Target, a bacterial polymerase nucleotidyl transferase domain-containing protein: MISEQTIQQAAHLLGEAAKPAKVILFGSYARGDARESSDLDFLVIEPELRDKFNEMVRLRQVLRPLRVPVDILVYSQEEINQQQGACSTAVYWALREGRVLYDTAH

Starting binder, a nanobody of 124 residues: QVQLVESGGGLVQPGGSLRLSCVASGFTLPGDSIDFMGWFRQAPGKEREGLSLIYWRLGGNTSYSDSVKGRFTISRDNAKNTVYLQMNSLKPEDTAVYYCVAGVRVGGINDGYWGQGTQVTVSS

In silico complex, binder last:
């Protein structure tokens, strides 16, 4: 099980690397039903985002020293705003039930 | 140990299409260490560029770089342990070696498994 201290450290590293950004923990660790096999699930929202695929790759590399299993979704604020009624299941639950752990996007 | 073999590259005229395949073997590890599969490419003298990925977990979620969005489609066939890249409306700037990657749950992209690459050449 990944500790709360490690979760907070991961969110901080993501936020600092992506700033200005909002970092939301979601999935089993946010719900409180995580298992030993569970990944950390993060949604990273950036006000300006040119290439979400390569940003995800960059952010995974930022977390590499922590040696924790992670999934990272990256979206621009505009994408989040445009999809609030039709967001994918993962993004929808992240916005509804996630824990905001880093927020410098205002 | 996971091994990835790409195929389907070749020479094609501008506006044409190709379908790349990536067959994964060593899958007695059904997703334990593998989080997603994806495609990168590298043109001569340029940095490696990420193109597309498909997650094993997040509902089979897909993502595309802006350079290929709308033209390329990633898909998978779990029964064949194969990921595909359908490339349409090909342009000369798509000329590159295309690599399949299997991303690991722990680590960065360079810690994953990479195929040998397949050449795609788009020219008149």
């Amino acid at each position: 099980m990944i500790s709360e201290q490690t979760i907070q450290q991961a969110a901080h590293l993501l936020g600092e690397a992506a700033k200005p950004a909002k970092v939301i923990l979601f999935g089993s660790y946010a719900r409180g039903d995580a298992r030993e096999s569970s990944d950390l699930d993060f949604l990273v929202i950036e006000p300006e985002l040119r290439d979400k695929f390569n940003e995800m790759v960059r952010l995974r590399q930022v977390l590499r020293p922590l040696r924790v299993p992670v999934d990272i979704l990256v979206y621009s604020q505009e994408e989040i705003n445009q999809q609030q009624g039709a967001c994918s299941t993962a993004v929808y639950w992240a916005l509804r039930e996630g824990r905001v752990l880093y927020d410098t996007a205002h | 140990q996971v091994q990835l073999v790409e195929s389907g590259g070749g020479l094609v005229q501008p506006g044409g299409s190709l379908r790349l395949s990536c067959v994964a073997s060593g899958f007695t590890l059904p997703g334990d260490s593998i989080d997603f599969m994806g495609w990168f490419r590298q043109a001569p003298g340029k940095e490696r560029e990420g193109l597309s990925l498909i997650y094993w977990r997040l509902g089979g979620n897909t993502s595309y770089s802006d350079s290929v969005k709308g033209r390329f489609t990633i898909s998978r066939d779990n029964a064949k342990n194969t990921v595909y890249l359908q490339m349409n409306s090909l342009k000369p700037e798509d000329t590159a070696v295309y690599y399949c990657v299997a991303g690991v749950r722990v680590g960065g992209i360079n810690d994953g498994y990479w195929g040998q690459g397949t050449q795609v050449t788009v020219s008149s």

The target site includes a helical stretch carrying F53, M56, V57, R60 and R64, a loop through R67, V68 and P69, and a strand carrying V70 to L73. Target D39, D41 and D71 form an acidic cluster, with F26 and A90 nearby. Numbering is sequential along each chain and follows no antibody scheme. All structures and binding outcomes here come from computation, not experiment.

## Variant 1

Problem: The starting design is the first baseline. Its R57, in CDR2, forms salt bridges with target D39, D41 and D71, while V106, in CDR3, rests against target R67, V68 and P69. What does R57->Y/V106->D do?

Solution: The variant ranks lower and cannot be placed reliably on the target. Removing a positive charge from the acidic cluster and charging a nonpolar contact could both hurt, but their effects are not separated here.

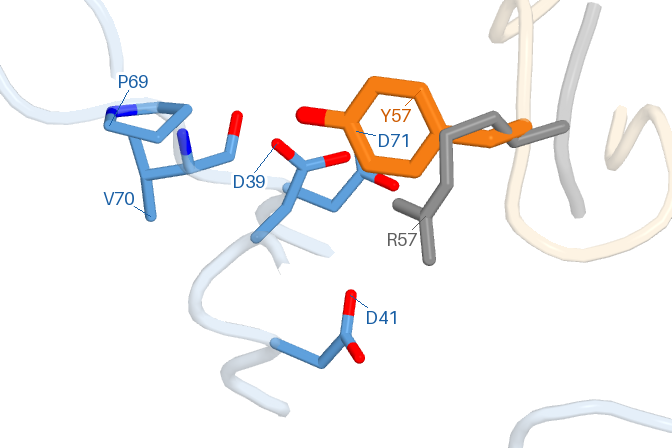
R57->Y is shown with the old side chain in gray, the new one in orange, and target D39, D41, P69, V70 and D71 in blue. The close-ups each come from a single predicted structure, whose polar contacts are dashed; the text counts only contacts that most of the models share.

## Variant 2

Problem: Binder I109, in CDR3, touches target V57. How does I109->E fare?

Solution: It ranks about the same and is not kept. The binder shifts, and glutamate lies against target R64 and forms a salt bridge with target R67. Binder R105 meanwhile loses its bonds to target D39 and V70, so gains and losses may cancel.

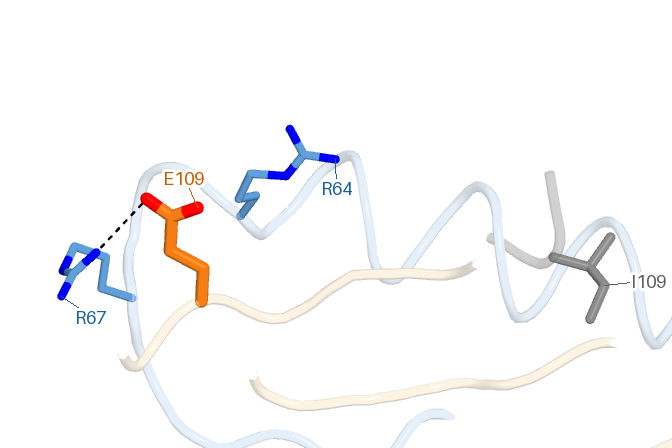
I109->E appears beside target R64 and R67, with the old binder laid onto the new pose.

## Variant 3

Problem: Binder L53, in CDR2, sits against target F53 and M56. What follows from L53->I?

Solution: Predicted binding is essentially unchanged, and the baseline stays. Isoleucine loses target M56 but still meets target F53, suggesting that either hydrophobic shape serves here.

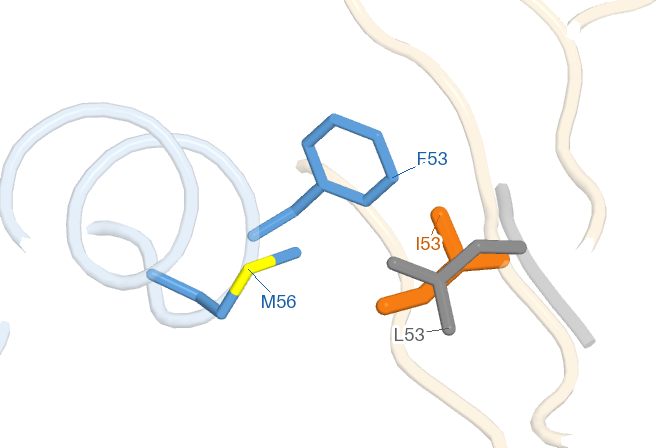
L53->I is shown with target F53 and M56.

## Variant 4

Problem: In CDR3, R105 bonds to the backbone of target S37 and V70, pairs with target D39 and touches target P69. Binder G108 only grazes target R60, Q61 and R64. How does R105->Y/G108->I compare?

Solution: It is expected to be a weaker binder and is dropped. No dependable binding arrangement emerges. Lost charge, added bulk or the loss of glycine's flexibility could each be responsible.

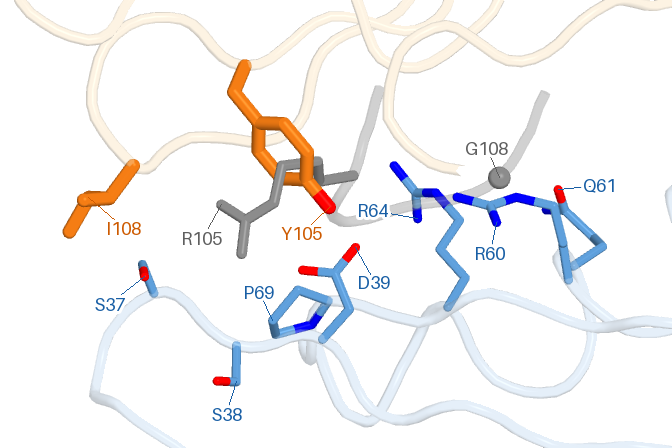
R105->Y/G108->I is laid onto the earlier pose, near target S37, D39, R60, Q61, R64 and P69.

## Variant 5

Problem: Binder L58, in CDR2, contacts target D71 and L73, and binder V106 contacts target R67, V68 and P69. What happens with L58->W/V106->I?

Solution: The pair ranks higher and becomes the baseline. Tryptophan reaches target F26, D41 and A90 and hydrogen-bonds to target D71, while isoleucine keeps valine's partners. Larger side chains may cover more surface, but neither mutation can be credited alone.

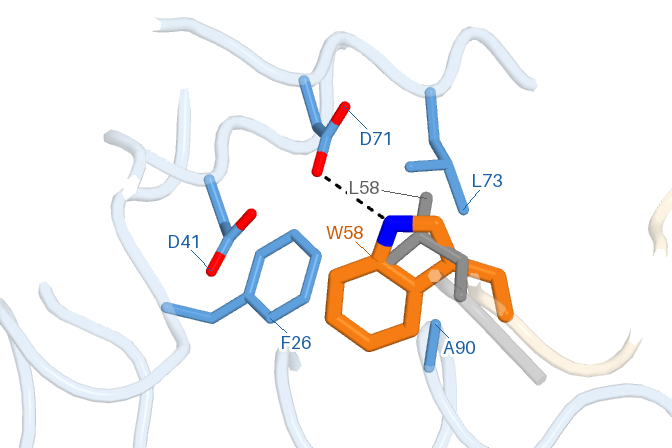
L58->W is shown among target F26, D41, D71, L73 and A90.

## Variant 6

Problem: Binder G112, in CDR3, has no consistent contact with the target. What is the effect of G112->F?

Solution: This variant is expected to be a far stronger binder, and F112 is carried forward. The ring settles against target V57 and the pose shifts. Binder framework residues F40, R48 and G50 gain contacts around target D51 and N54, while binder R105 and I106 give up some of theirs. Covering a hydrophobic spot on the helix probably helps, as may the wider framework contact.

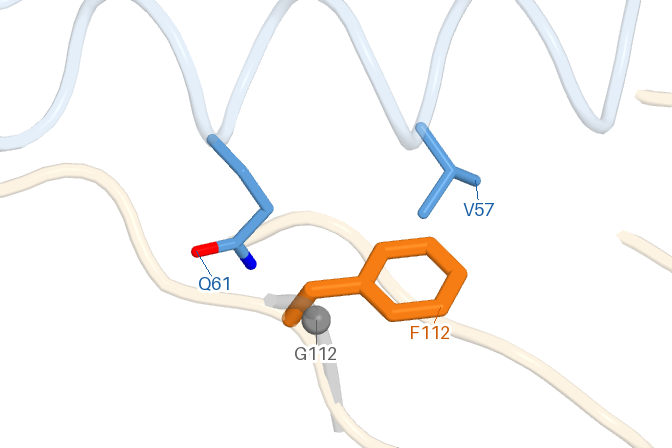
G112->F appears with target V57 and Q61, with the old binder laid onto the new pose.

## Variant 7

Problem: Binder D111, in CDR3, makes a salt bridge with target R64 and a backbone hydrogen bond to target R60. Where does D111->S rank?

Solution: It comes out roughly level, so D111 stays. Serine keeps the backbone bond and loses the salt bridge, which apparently contributes little, as is common when water competes for an ion pair.

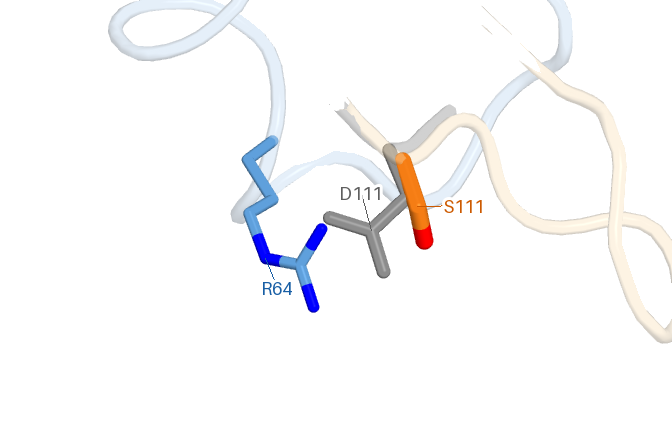
D111->S is shown beside target R64.

## Variant 8

Problem: Binder R105 now bonds to the backbone of target S37, pairs with target D39 and touches target P69. What does R105->L do?

Solution: It ranks far lower and is set aside. Leucine retains only the contact with target P69. In this baseline, where binder D35 also lies near target D39, arginine may be needed to offset the neighbouring negative charges.

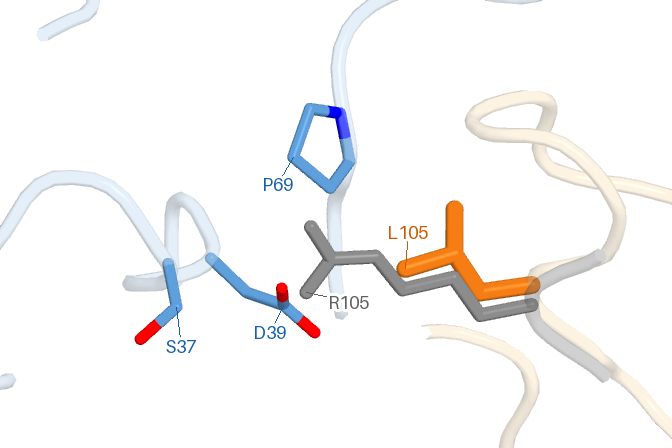
R105->L is shown with target S37, D39 and P69.

## Variant 9

Problem: Binder R57 still forms salt bridges with target D39, D41 and D71. How does R57->Y fare alone?

Solution: A weaker binder is expected, and R57 stays. Tyrosine lies against target D71 and hydrogen-bonds to it, but the salt bridges vanish. A neutral hydroxyl seems a poor substitute for a positive charge amid these carboxylates.

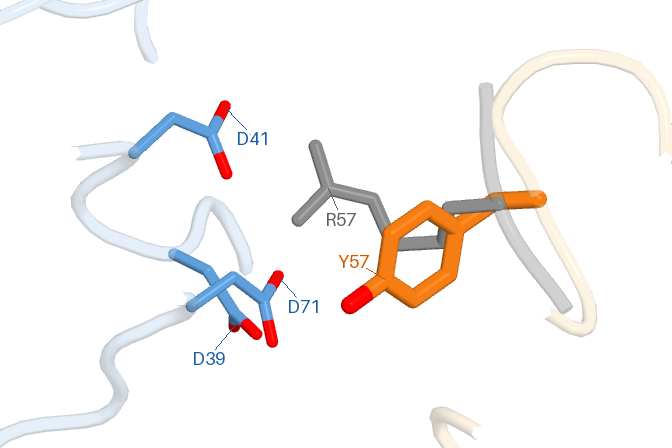
R57->Y is shown with target D39, D41 and D71.

## Variant 10

Problem: Binder W58 contacts target F26, D41, D71, L73 and A90. What comes of W58->H?

Solution: The ranking hardly moves, and the baseline is unchanged. Histidine touches target F26, D41 and A90 and hydrogen-bonds to target D71. The smaller ring preserves most of these partners, so tryptophan's full bulk appears unnecessary.

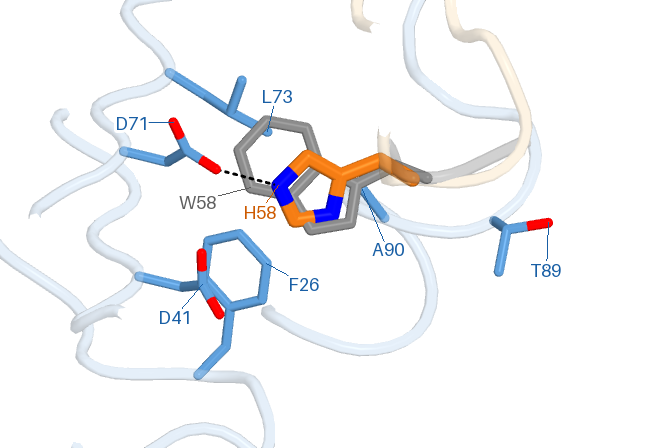
W58->H appears among target F26, D41, D71, L73, T89 and A90.

## Variant 11

Problem: Binder Y55, in CDR2, hydrogen-bonds to the backbone of target I72 and leans on target L73. How does Y55->A compare?

Solution: It ranks far lower, has no reliably modelled pose and is dropped. Alanine's methyl group can neither reach as far nor form a hydrogen bond, so tyrosine probably anchors CDR2 to the target strand.

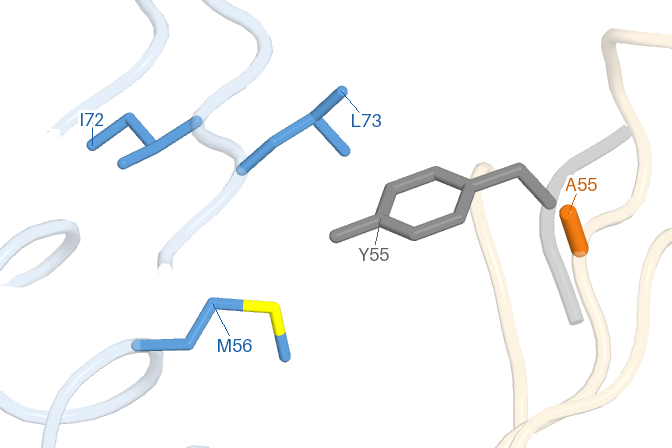
Y55->A is shown with target M56, I72 and L73.

## Variant 12

Problem: Binder D35, in CDR1, forms a salt bridge with target R60 and lies close to target D39 and D71. What does the charge reversal D35->K do?

Solution: The variant is expected to be a stronger binder and becomes the baseline. Lysine gives up target R60 and pairs with target D39. Replacing repulsion with attraction at the acidic cluster likely outweighs both the old bridge and the backbone bonds that CDR3 loses to target R60 and R64.

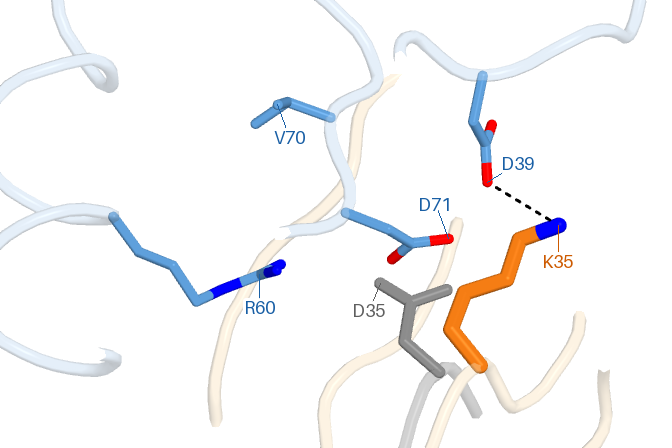
D35->K is shown with target D39, R60, V70 and D71.

## Variant 13

Problem: Binder F36, in CDR1, rests against target M56 and R60. What happens with F36->Q?

Solution: It ranks about equal and is not adopted. Glutamine only brushes target M56, R60 and D71. Binder F112 picks up contacts with target M56 and R60, which may compensate for the missing ring.

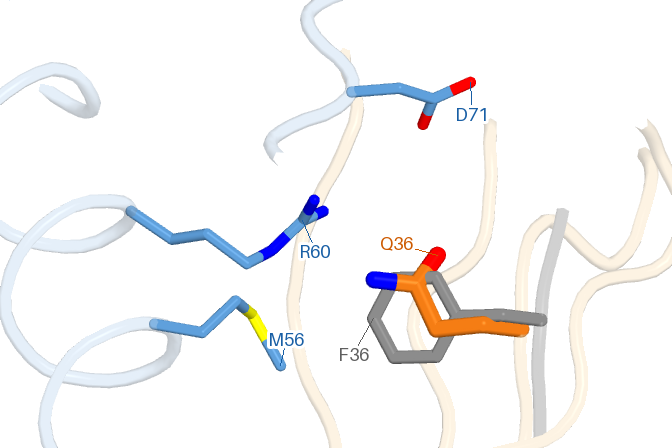
F36->Q appears beside target M56, R60 and D71.

## Variant 14

Problem: Binder W58 still touches target F26, D41, D71, L73 and A90. How does W58->L, a return to the starting residue, fare?

Solution: It ranks higher and is carried forward. Leucine contacts target F26, D71 and L73. Binder R57 now also rests against target D39, binder V104 gains a backbone bond to target R60, and binder R105 leaves target S37 and D39. Leucine may let its neighbours settle better in this background. The gain in variant 5 could therefore reflect V106->I or the different surroundings there.

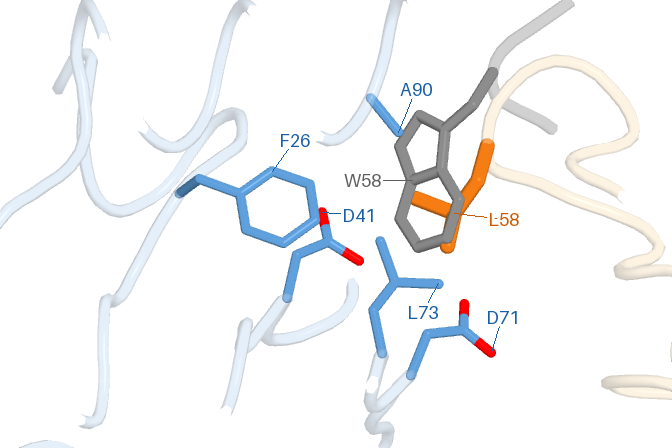
W58->L is shown among target F26, D41, D71, L73 and A90.

## Variant 15

Problem: Binder R105 now hydrogen-bonds to the backbone of target R67 and V68 and touches target P69. What is the effect of R105->K?

Solution: A far weaker binder is expected, so R105 stays. Lysine keeps target P69 but turns to bond with target S37 and D39. Binder R57 loses its packing against target D39, and binder V104 its bond to target R60. Lysine may disturb an acidic site already served by binder K35 and R57.

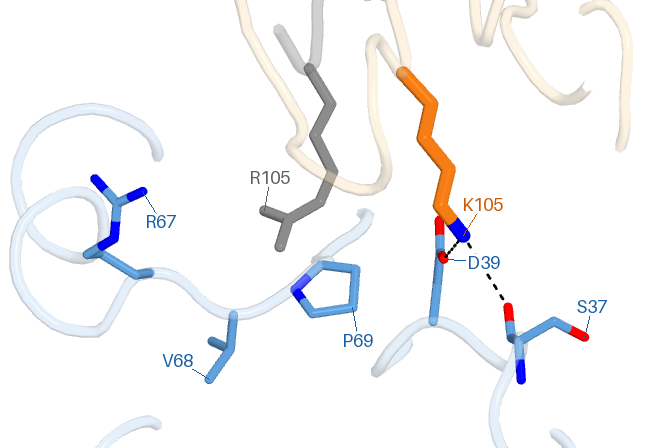
R105->K is shown with target S37, D39, R67, V68 and P69.

## Variant 16

Problem: With binder R105 lying along target R67, V68 and P69, where does R105->L rank against this baseline?

Solution: It ranks about the same and is not kept. Leucine holds on to target P69, and binder N110 gains a hydrogen bond to target R60. The contrast with variant 8 suggests that this charge becomes dispensable once binder K35 pairs with target D39 and the arginine points elsewhere.

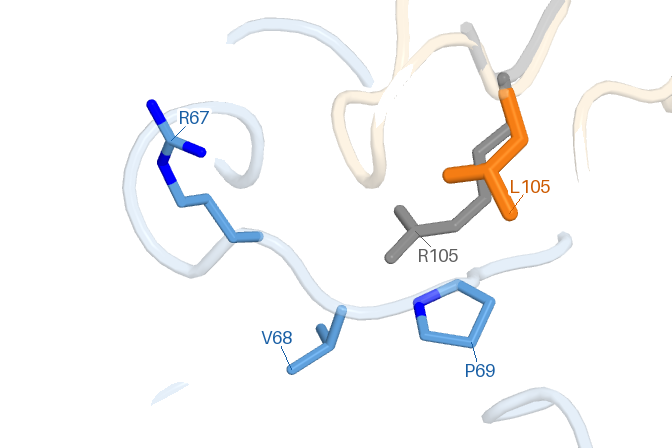
R105->L appears beside target R67, V68 and P69.

## Variant 17

Problem: Binder L58 sits against target F26, D71 and L73. What follows from L58->I?

Solution: The variant ranks far lower, leaving the baseline in place. Isoleucine contacts only target A90, and binder R57 loses its salt bridge with target D39. Branching next to the backbone probably fits poorly here, since leucine, histidine and tryptophan all branch farther out.

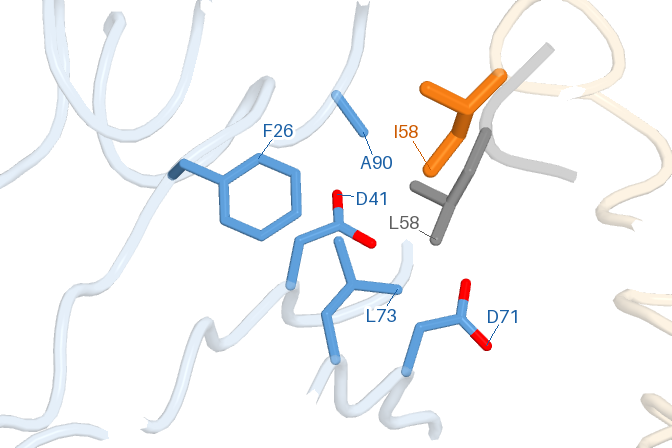
L58->I is shown among target F26, D41, D71, L73 and A90.

## Variant 18

Problem: Binder R57 lies against target D39 and pairs with target D39, D41 and D71. How does R57->M compare?

Solution: It is expected to be a far weaker binder and is dropped. Methionine finds no lasting target contact. Together with the tyrosine result, this suggests that the position needs charge and hydrogen bonding, which length alone cannot replace.

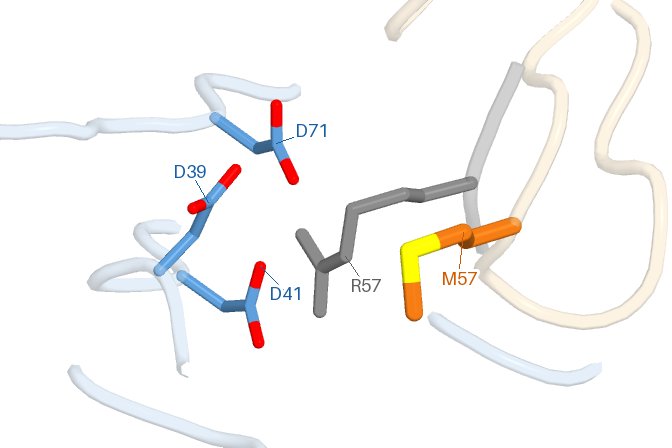
R57->M is shown with target D39, D41 and D71.

## Variant 19

Problem: In CDR2, N61 skims target L73, Y75, S88 and A90. In CDR3, N110 touches target R60 and makes backbone-mediated hydrogen bonds with target R64 and V68. What does N61->L/N110->M do?

Solution: The pair ranks far lower and is not kept. Leucine meets target L73 and methionine meets target R60 and V70, but the hydrogen bonds of binder N110 disappear and binder L58 loses target D71. The added nonpolar contact may not repay these losses, though neither mutation is tested alone.

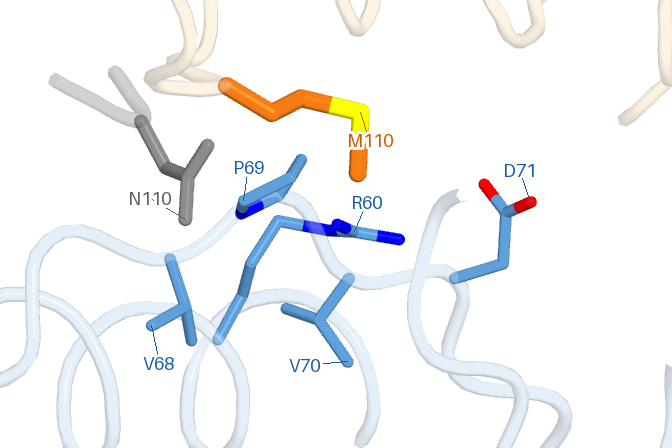
N110->M is shown with target R60, V68, P69, V70 and D71.

## What the predictions favor

The best design is variant 14, which carries D35->K/V106->I/G112->F and ranks far higher than the start.

Final sequence: QVQLVESGGGLVQPGGSLRLSCVASGFTLPGDSIKFMGWFRQAPGKEREGLSLIYWRLGGNTSYSDSVKGRFTISRDNAKNTVYLQMNSLKPEDTAVYYCVAGVRIGGINDFYWGQGTQVTVSS

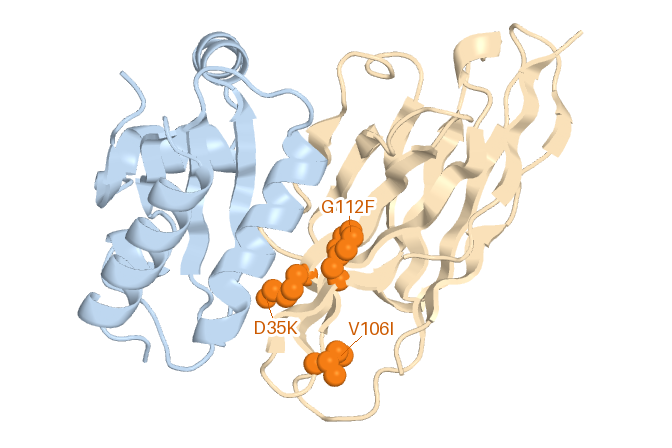
The final complex shows the target in pale blue and the binder in pale orange, with side chains that differ from the start as orange spheres.

The predictions favor positive charge facing target D39, D41 and D71, supplied by arginine at binder position 57 and lysine at 35. Along the target strand, they favor tyrosine at binder position 55 for its hydrogen bond and packing, and leucine at 58, where aromatic rings are also workable. On the helix, they favor phenylalanine at binder position 112 against target V57.

Binder position 105 depends on its surroundings: arginine serves throughout, leucine matches it only in the final background, and lysine ranks far lower there. Binder positions 36, 53, 109 and 111 each tolerate the one substitution tried.

The binder choices to avoid, by these predictions, are aspartate at 35, alanine at 55, a neutral residue at 57 and isoleucine at 58, along with the combinations R57->Y/V106->D, R105->Y/G108->I and N61->L/N110->M.